# A minibinder against a MIP18 family-like protein

The binder covered a largely nonpolar helical surface, and the loops beside it, on a MIP18 family-like domain-containing protein from Thermococci.

Target sequence: MGRREILELLKSVKNPFTDMDIVSEGLVTKVEVDEVENKVRIYVAFARHTPPHPFVMAVNWPLQAKIVRDMVKVLEDKVGYLEILDDTTLQRYYPLNDEE

The 63-residue minibinder met this surface with two helices and an N-terminal loop.

Starting sequence: SPPLFSARQKRRINDRLLRYYALFVRELRAEGRRAGKPDSEVEREIEAARALALRTMEYLRNN

Computed backbone of the complex, before any changes:
Amino acid sequence: MGRREILELLKSVKNPFTDMDIVSEGLVTKVEVDEVENKVRIYVAFARHTPPHPFVMAVNWPLQAKIVRDMVKVLEDKVGYLEILDDTTLQRYYPLNDEE
Amino acid sequence: SPPLFSARQKRRINDRLLRYYALFVRELRAEGRRAGKPDSEVEREIEAARALALRTMEYLRNN
């Protein structure tokens, strides 16, 4: 599955506060595809839009978790490996341990 | 599909939101006093923070 097809699937994922899809809103900033091994890595602009203040981080965490879950739901059956990273800090949002 | 957060996780997130909101309001008031901000400006900042906290708590309640 190529980059364009992945971006089209991601356009079905909306930011529930703005009701804009995450691609049009600029939250998805890079997609890396290894078509031979069917591996996809997606970069999201979460950290650079979230000032590092405890209150602001706490307000945004449930929203970011929802978006990541929705991205996984539209992609998980279509790729062999999926990773979602922050585009600035490279923090991994998916896959994660469920006990966070 | 399973819910986004367990009931335990929702309670923990809500408790953190309320704690950090209270601290943030104190910071806004203290900074406003140091900067000589009009009270009306500080109250607008607090209302914006309150709106964000309430929106997130309502979102957790519904998901």

All structures and binding effects here were computed, not measured. Each candidate was compared with the baseline, the best design up to that point.

## The helices against the target's aromatic rings

With binder tyrosine 59 changed to phenylalanine, predicted binding rose sharply. Tyrosine had rested against target Pro16, Phe17, Pro62 and Lys66; phenylalanine kept these neighbors and added Leu63. This mostly nonpolar site probably suited a ring without a hydroxyl, which is costly to bury unpaired. The candidate became the baseline.

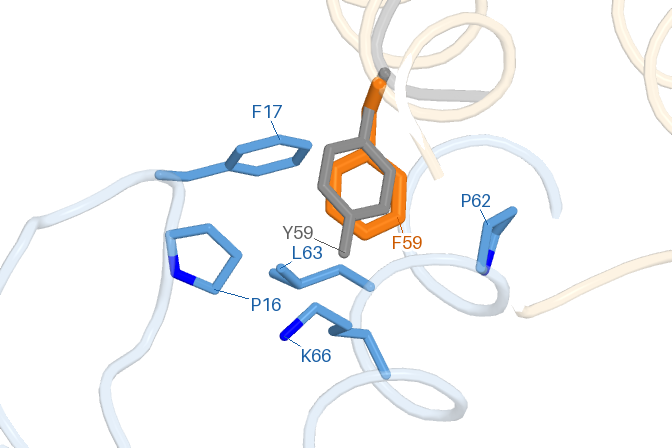
Binder tyrosine 59 (gray) to phenylalanine (orange), with target Pro16, Phe17, Pro62, Leu63 and Lys66 in blue. In every panel, a dashed line is a polar contact in that particular model; only those that persist from model to model count as bonds in the text.

Changing phenylalanine 24 to leucine gave a binder predicted to be about as good as the baseline. The smaller side chain lost target His53 but still met Phe55, perhaps the more important partner. Phenylalanine stayed.

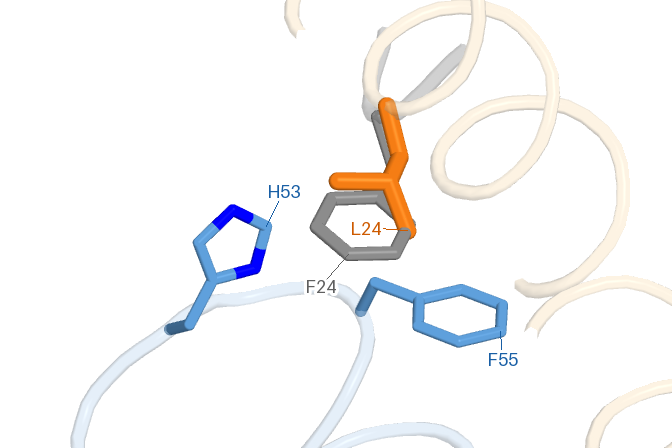
Phenylalanine 24 to leucine, with target His53 and Phe55.

When alanine 53 went to serine, the modelled complex was less stable. Alanine had sat against target Phe55, which serine only grazed. A hydroxyl seemed a poor match for that ring, and alanine was retained.

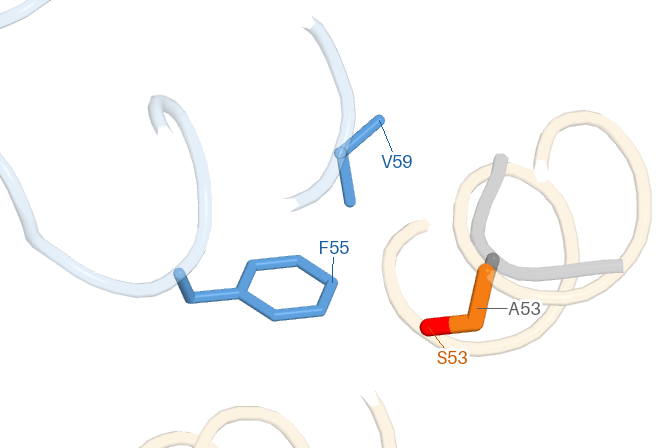
Alanine 53 to serine, with target Phe55 and Val59.

## Along the first helix

Carrying proline 2 to serine and tyrosine 20 to arginine, the binder was predicted to bind much as before. Its hydrogen bond from position 2 to target Arg69 survived, as a backbone bond can. Arginine kept tyrosine's contacts with target Pro54 and Phe55 and added a hydrogen bond to the Pro54 backbone, without evident net benefit. Neither change was kept.

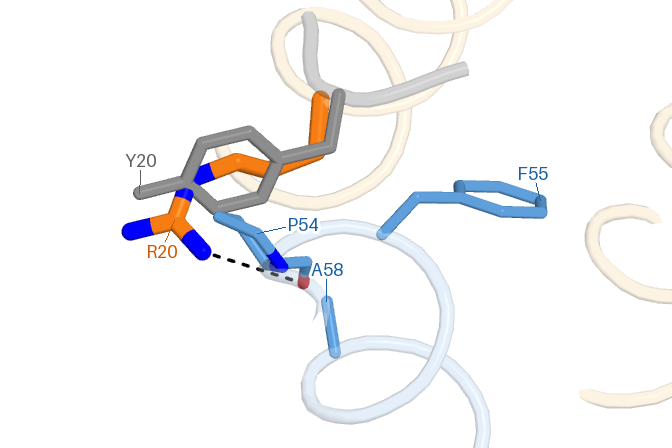
Tyrosine 20 to arginine, with target Pro54, Phe55 and Ala58.

Given leucine 17 to isoleucine and glutamate 27 to aspartate, predicted binding rose. Isoleucine held target Ala58 and Val59 but released Phe55, while the shorter aspartate kept the hydrogen bond to target His53 and also lay against it.

Elsewhere, binder Leu23 reached target His53, binder Phe24 reached target Val56, and binder Arg55 hydrogen-bonded to the backbone of target Phe17, although binder Phe59 lost target Leu63. The helices may have settled more snugly, but neither change could be credited alone. Both entered the baseline.

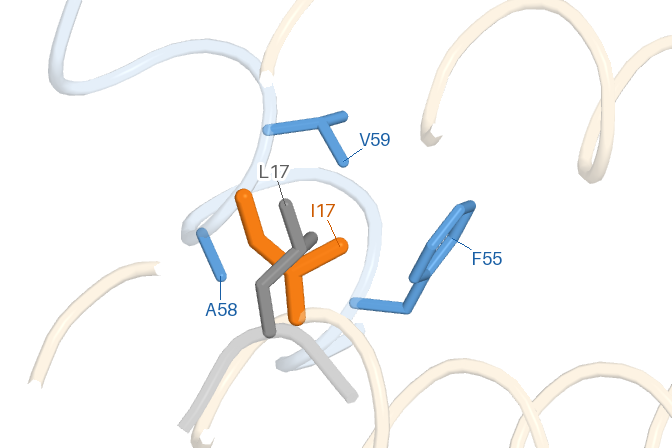
Leucine 17 to isoleucine, with target Phe55, Ala58 and Val59.

Against this baseline, the phenylalanine 24 to tyrosine candidate was computed to be a comparable binder. Either ring touched target His53, Phe55 and Val56, so the hydroxyl apparently added little. It was not adopted.

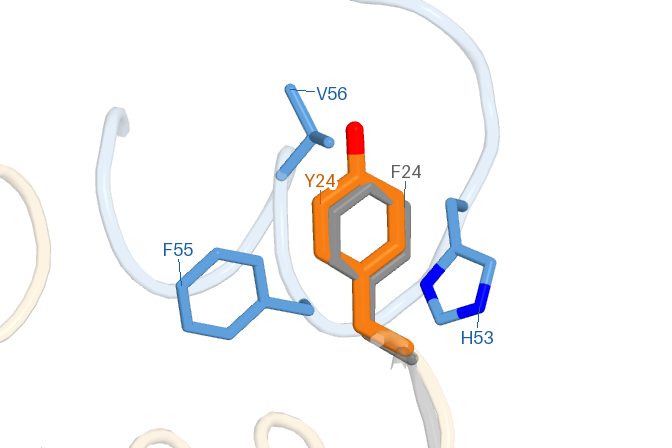
Phenylalanine 24 to tyrosine, with target His53, Phe55 and Val56.

With tyrosine 21 changed to isoleucine, the complex was expected to be about as stable as before. Both side chains leaned on target Phe55, suggesting that this contact did not require a ring. Tyrosine remained.

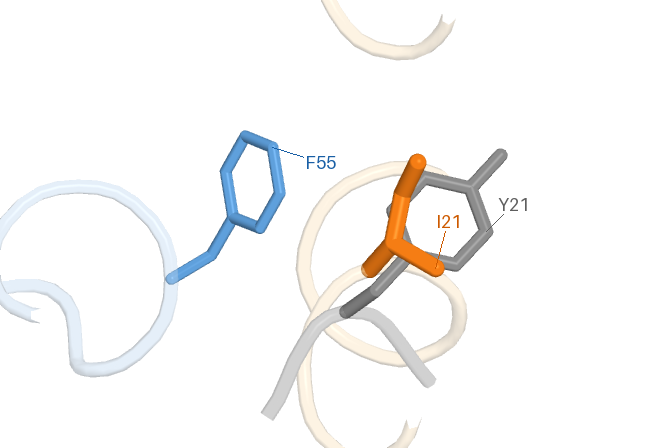
Tyrosine 21 to isoleucine, with target Phe55.

## Across the target's helical face

Bearing threonine 56 to tyrosine, the binder was predicted to bind far less readily. Threonine had touched target Val59 and Pro62 and hydrogen-bonded to the Val59 backbone. Tyrosine gave up that bond and Pro62, reaching target Phe17, Leu63 and Asn60 and bonding to the asparagine. Distant contacts came and went, with binder Phe5, Leu23 and Phe24 each losing a partner. The bulky ring probably displaced the binder, and the change was dropped.

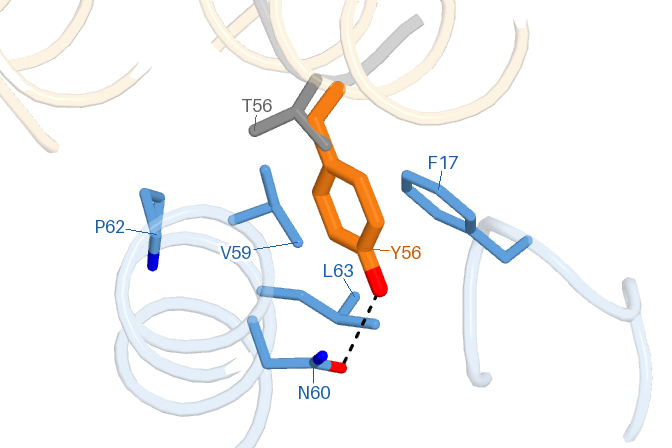
Threonine 56 to tyrosine, with target Phe17, Val59, Asn60, Pro62 and Leu63.

Given phenylalanine 24 to tryptophan and leucine 60 to phenylalanine, predicted binding fell steeply. Both positions kept their target neighbors: His53, Phe55 and Val56 for the former, Pro62 for the latter. However, binder Leu23 left target His53, and binder Thr56 lost its hydrogen bond. Crowding was plausible, but could not be pinned on either change. Both were discarded.

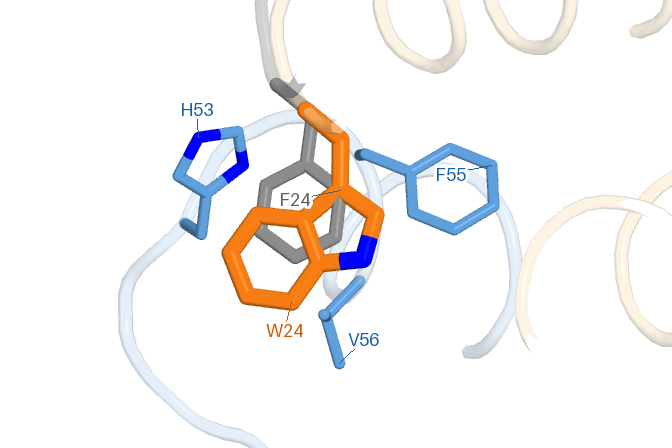
Phenylalanine 24 to tryptophan, with target His53, Phe55 and Val56.

When threonine 56 went to phenylalanine, the modelled complex was much less stable. The ring kept target Val59 and Pro62 and added Phe17, but lacked the hydrogen bond. Despite gains elsewhere, binder Leu4 and Phe5 parted from target Ala65, and binder Leu23 from target His53. As with tyrosine, the site seemed too tight for a ring, so threonine stayed.

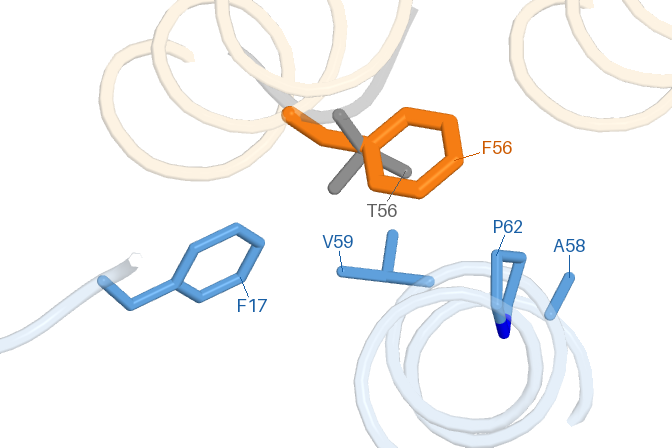
Threonine 56 to phenylalanine, with target Phe17, Ala58, Val59 and Pro62.

With serine 1 changed to tyrosine and isoleucine 17 to tyrosine, the binder was expected to engage the target far less readily. Position 1 went from brushing target Arg69 to resting on Lys73. Binder Tyr17 kept target Ala58 and Val59 and bonded to the Ala58 backbone. Meanwhile, binder Leu23 and Ala49 lost target His53 and Phe55 respectively, and the hydrogen bond from binder Thr56 disappeared. Bulk at position 17 may have shifted the helices, though its effect was not isolated. Neither change was kept.

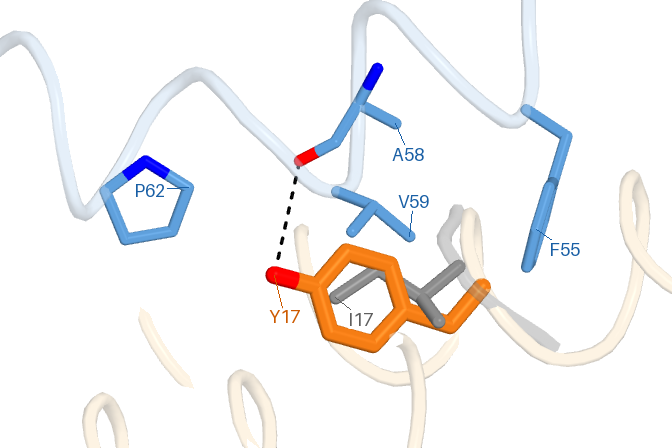
Isoleucine 17 to tyrosine, with target Phe55, Ala58, Val59 and Pro62.

Predicted binding stayed roughly level with phenylalanine 24 to tyrosine and leucine 60 to isoleucine. The ring still met target His53, Phe55 and Val56, and isoleucine, the same size as leucine, still met target Pro62. The baseline stood.

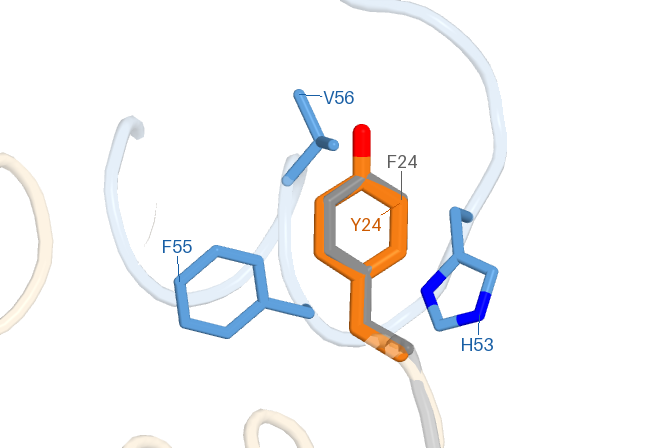
Phenylalanine 24 to tyrosine, beside target His53, Phe55 and Val56.

## The flanks of the helical face

Changing leucine 52 to phenylalanine gave a binder predicted to roughly equal the baseline. Leucine had touched target Val59, and the ring also reached Phe17 and Asn60. The wider contact brought no evident gain, for reasons the contacts did not reveal, and leucine stayed.

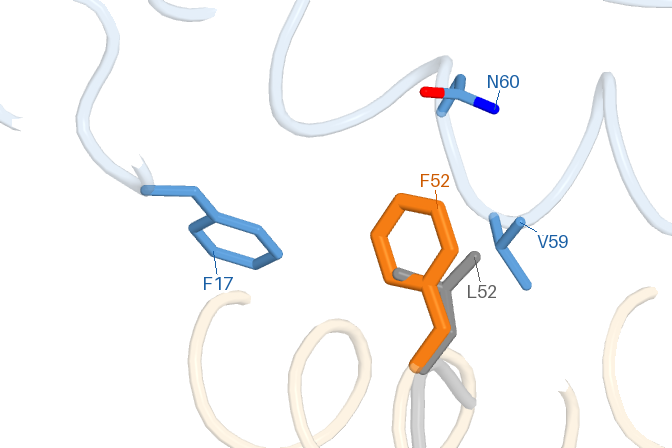
Leucine 52 to phenylalanine, with target Phe17, Val59 and Asn60.

When tyrosine 21 went to leucine, the computed complex was about as stable as before. Contact with target Phe55 persisted, although binder Leu23 slipped off target His53. As with isoleucine, a nonpolar surface appeared sufficient. The change was not carried forward.

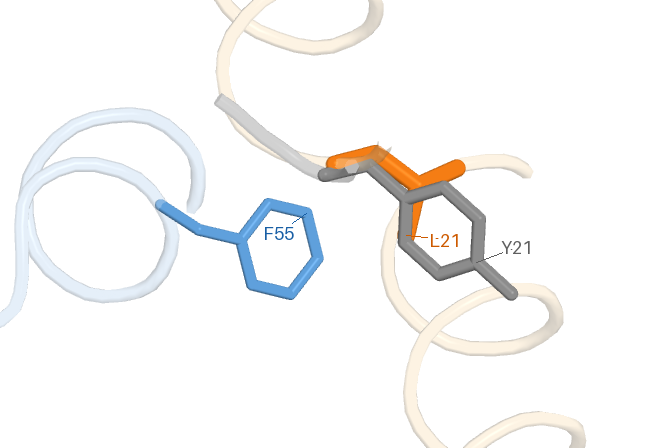
Tyrosine 21 to leucine, with target Phe55.

Carrying leucine 23 to alanine and phenylalanine 59 to histidine, the binder was predicted to bind far less readily. Alanine lost target His53 and found no lasting replacement. Histidine kept target Phe17, Pro62 and Lys66 and bonded to the Pro62 backbone, but lost Pro16. A penalty for polarity at binder position 59 would agree with the earlier tyrosine comparison, though the alanine may also have contributed. Both changes were dropped.

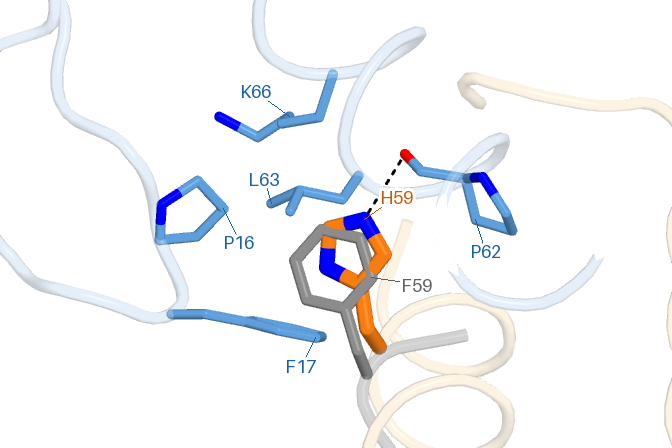
Phenylalanine 59 to histidine, with target Pro16, Phe17, Pro62, Leu63 and Lys66.

Given leucine 60 to valine, predicted binding rose. Valine still touched target Pro62, and binder Phe59 regained target Leu63. Binder Thr56 lost its hydrogen bond, so that bond was apparently dispensable. A smaller side chain may have let the helix sit closer, consistent with the level result for isoleucine and the poor one for phenylalanine, though both came with other changes. Valine was kept.

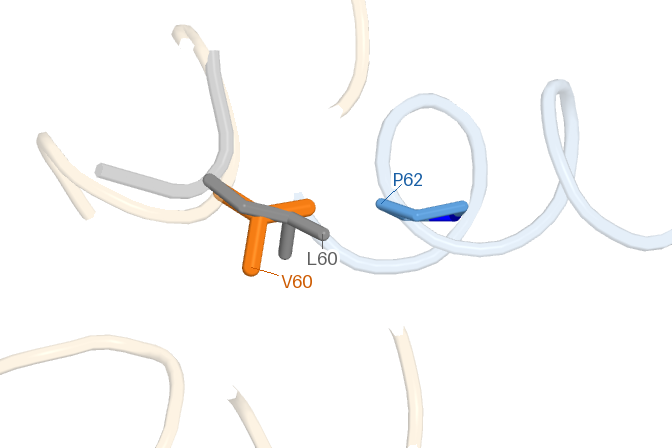
Leucine 60 to valine, with target Pro62.

## The whole interface

The best design combined tyrosine 59 to phenylalanine, leucine 17 to isoleucine, glutamate 27 to aspartate and leucine 60 to valine. It was predicted to bind far better than the start, and its interface was modelled with confidence.

Final sequence: SPPLFSARQKRRINDRILRYYALFVRDLRAEGRRAGKPDSEVEREIEAARALALRTMEFVRNN

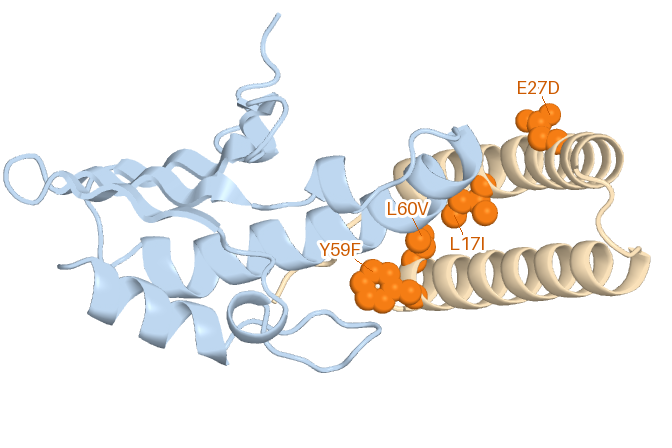
The final complex, with the target pale blue, the binder pale orange and side chains that differ from the start as orange spheres.

The predictions favored a closely fitted, mostly nonpolar binder face. The clearest preference was for phenylalanine at binder position 59, among target Pro16, Phe17, Pro62 and Leu63. Binder Tyr20, Tyr21, Phe24, Ala49 and Ala53 surrounded target Phe55, with positions 21 and 24 accepting either aromatic or aliphatic side chains. Compact, branched residues (binder Ile17, Thr56 and Val60) suited the stretch of target Ala58, Val59 and Pro62. At the edges, binder Asp27, favored together with Ile17, hydrogen-bonded to target His53, and the backbone of the binder's loop to target Arg69.

The predictions argued against rings at binder position 56 and added polarity at 53 or 59. Less certainly, because the changes were paired, they disfavored tyrosine at 17, tryptophan at 24 and phenylalanine at 60. On this surface they rewarded side chains that fitted the available space more than those that simply added contacts.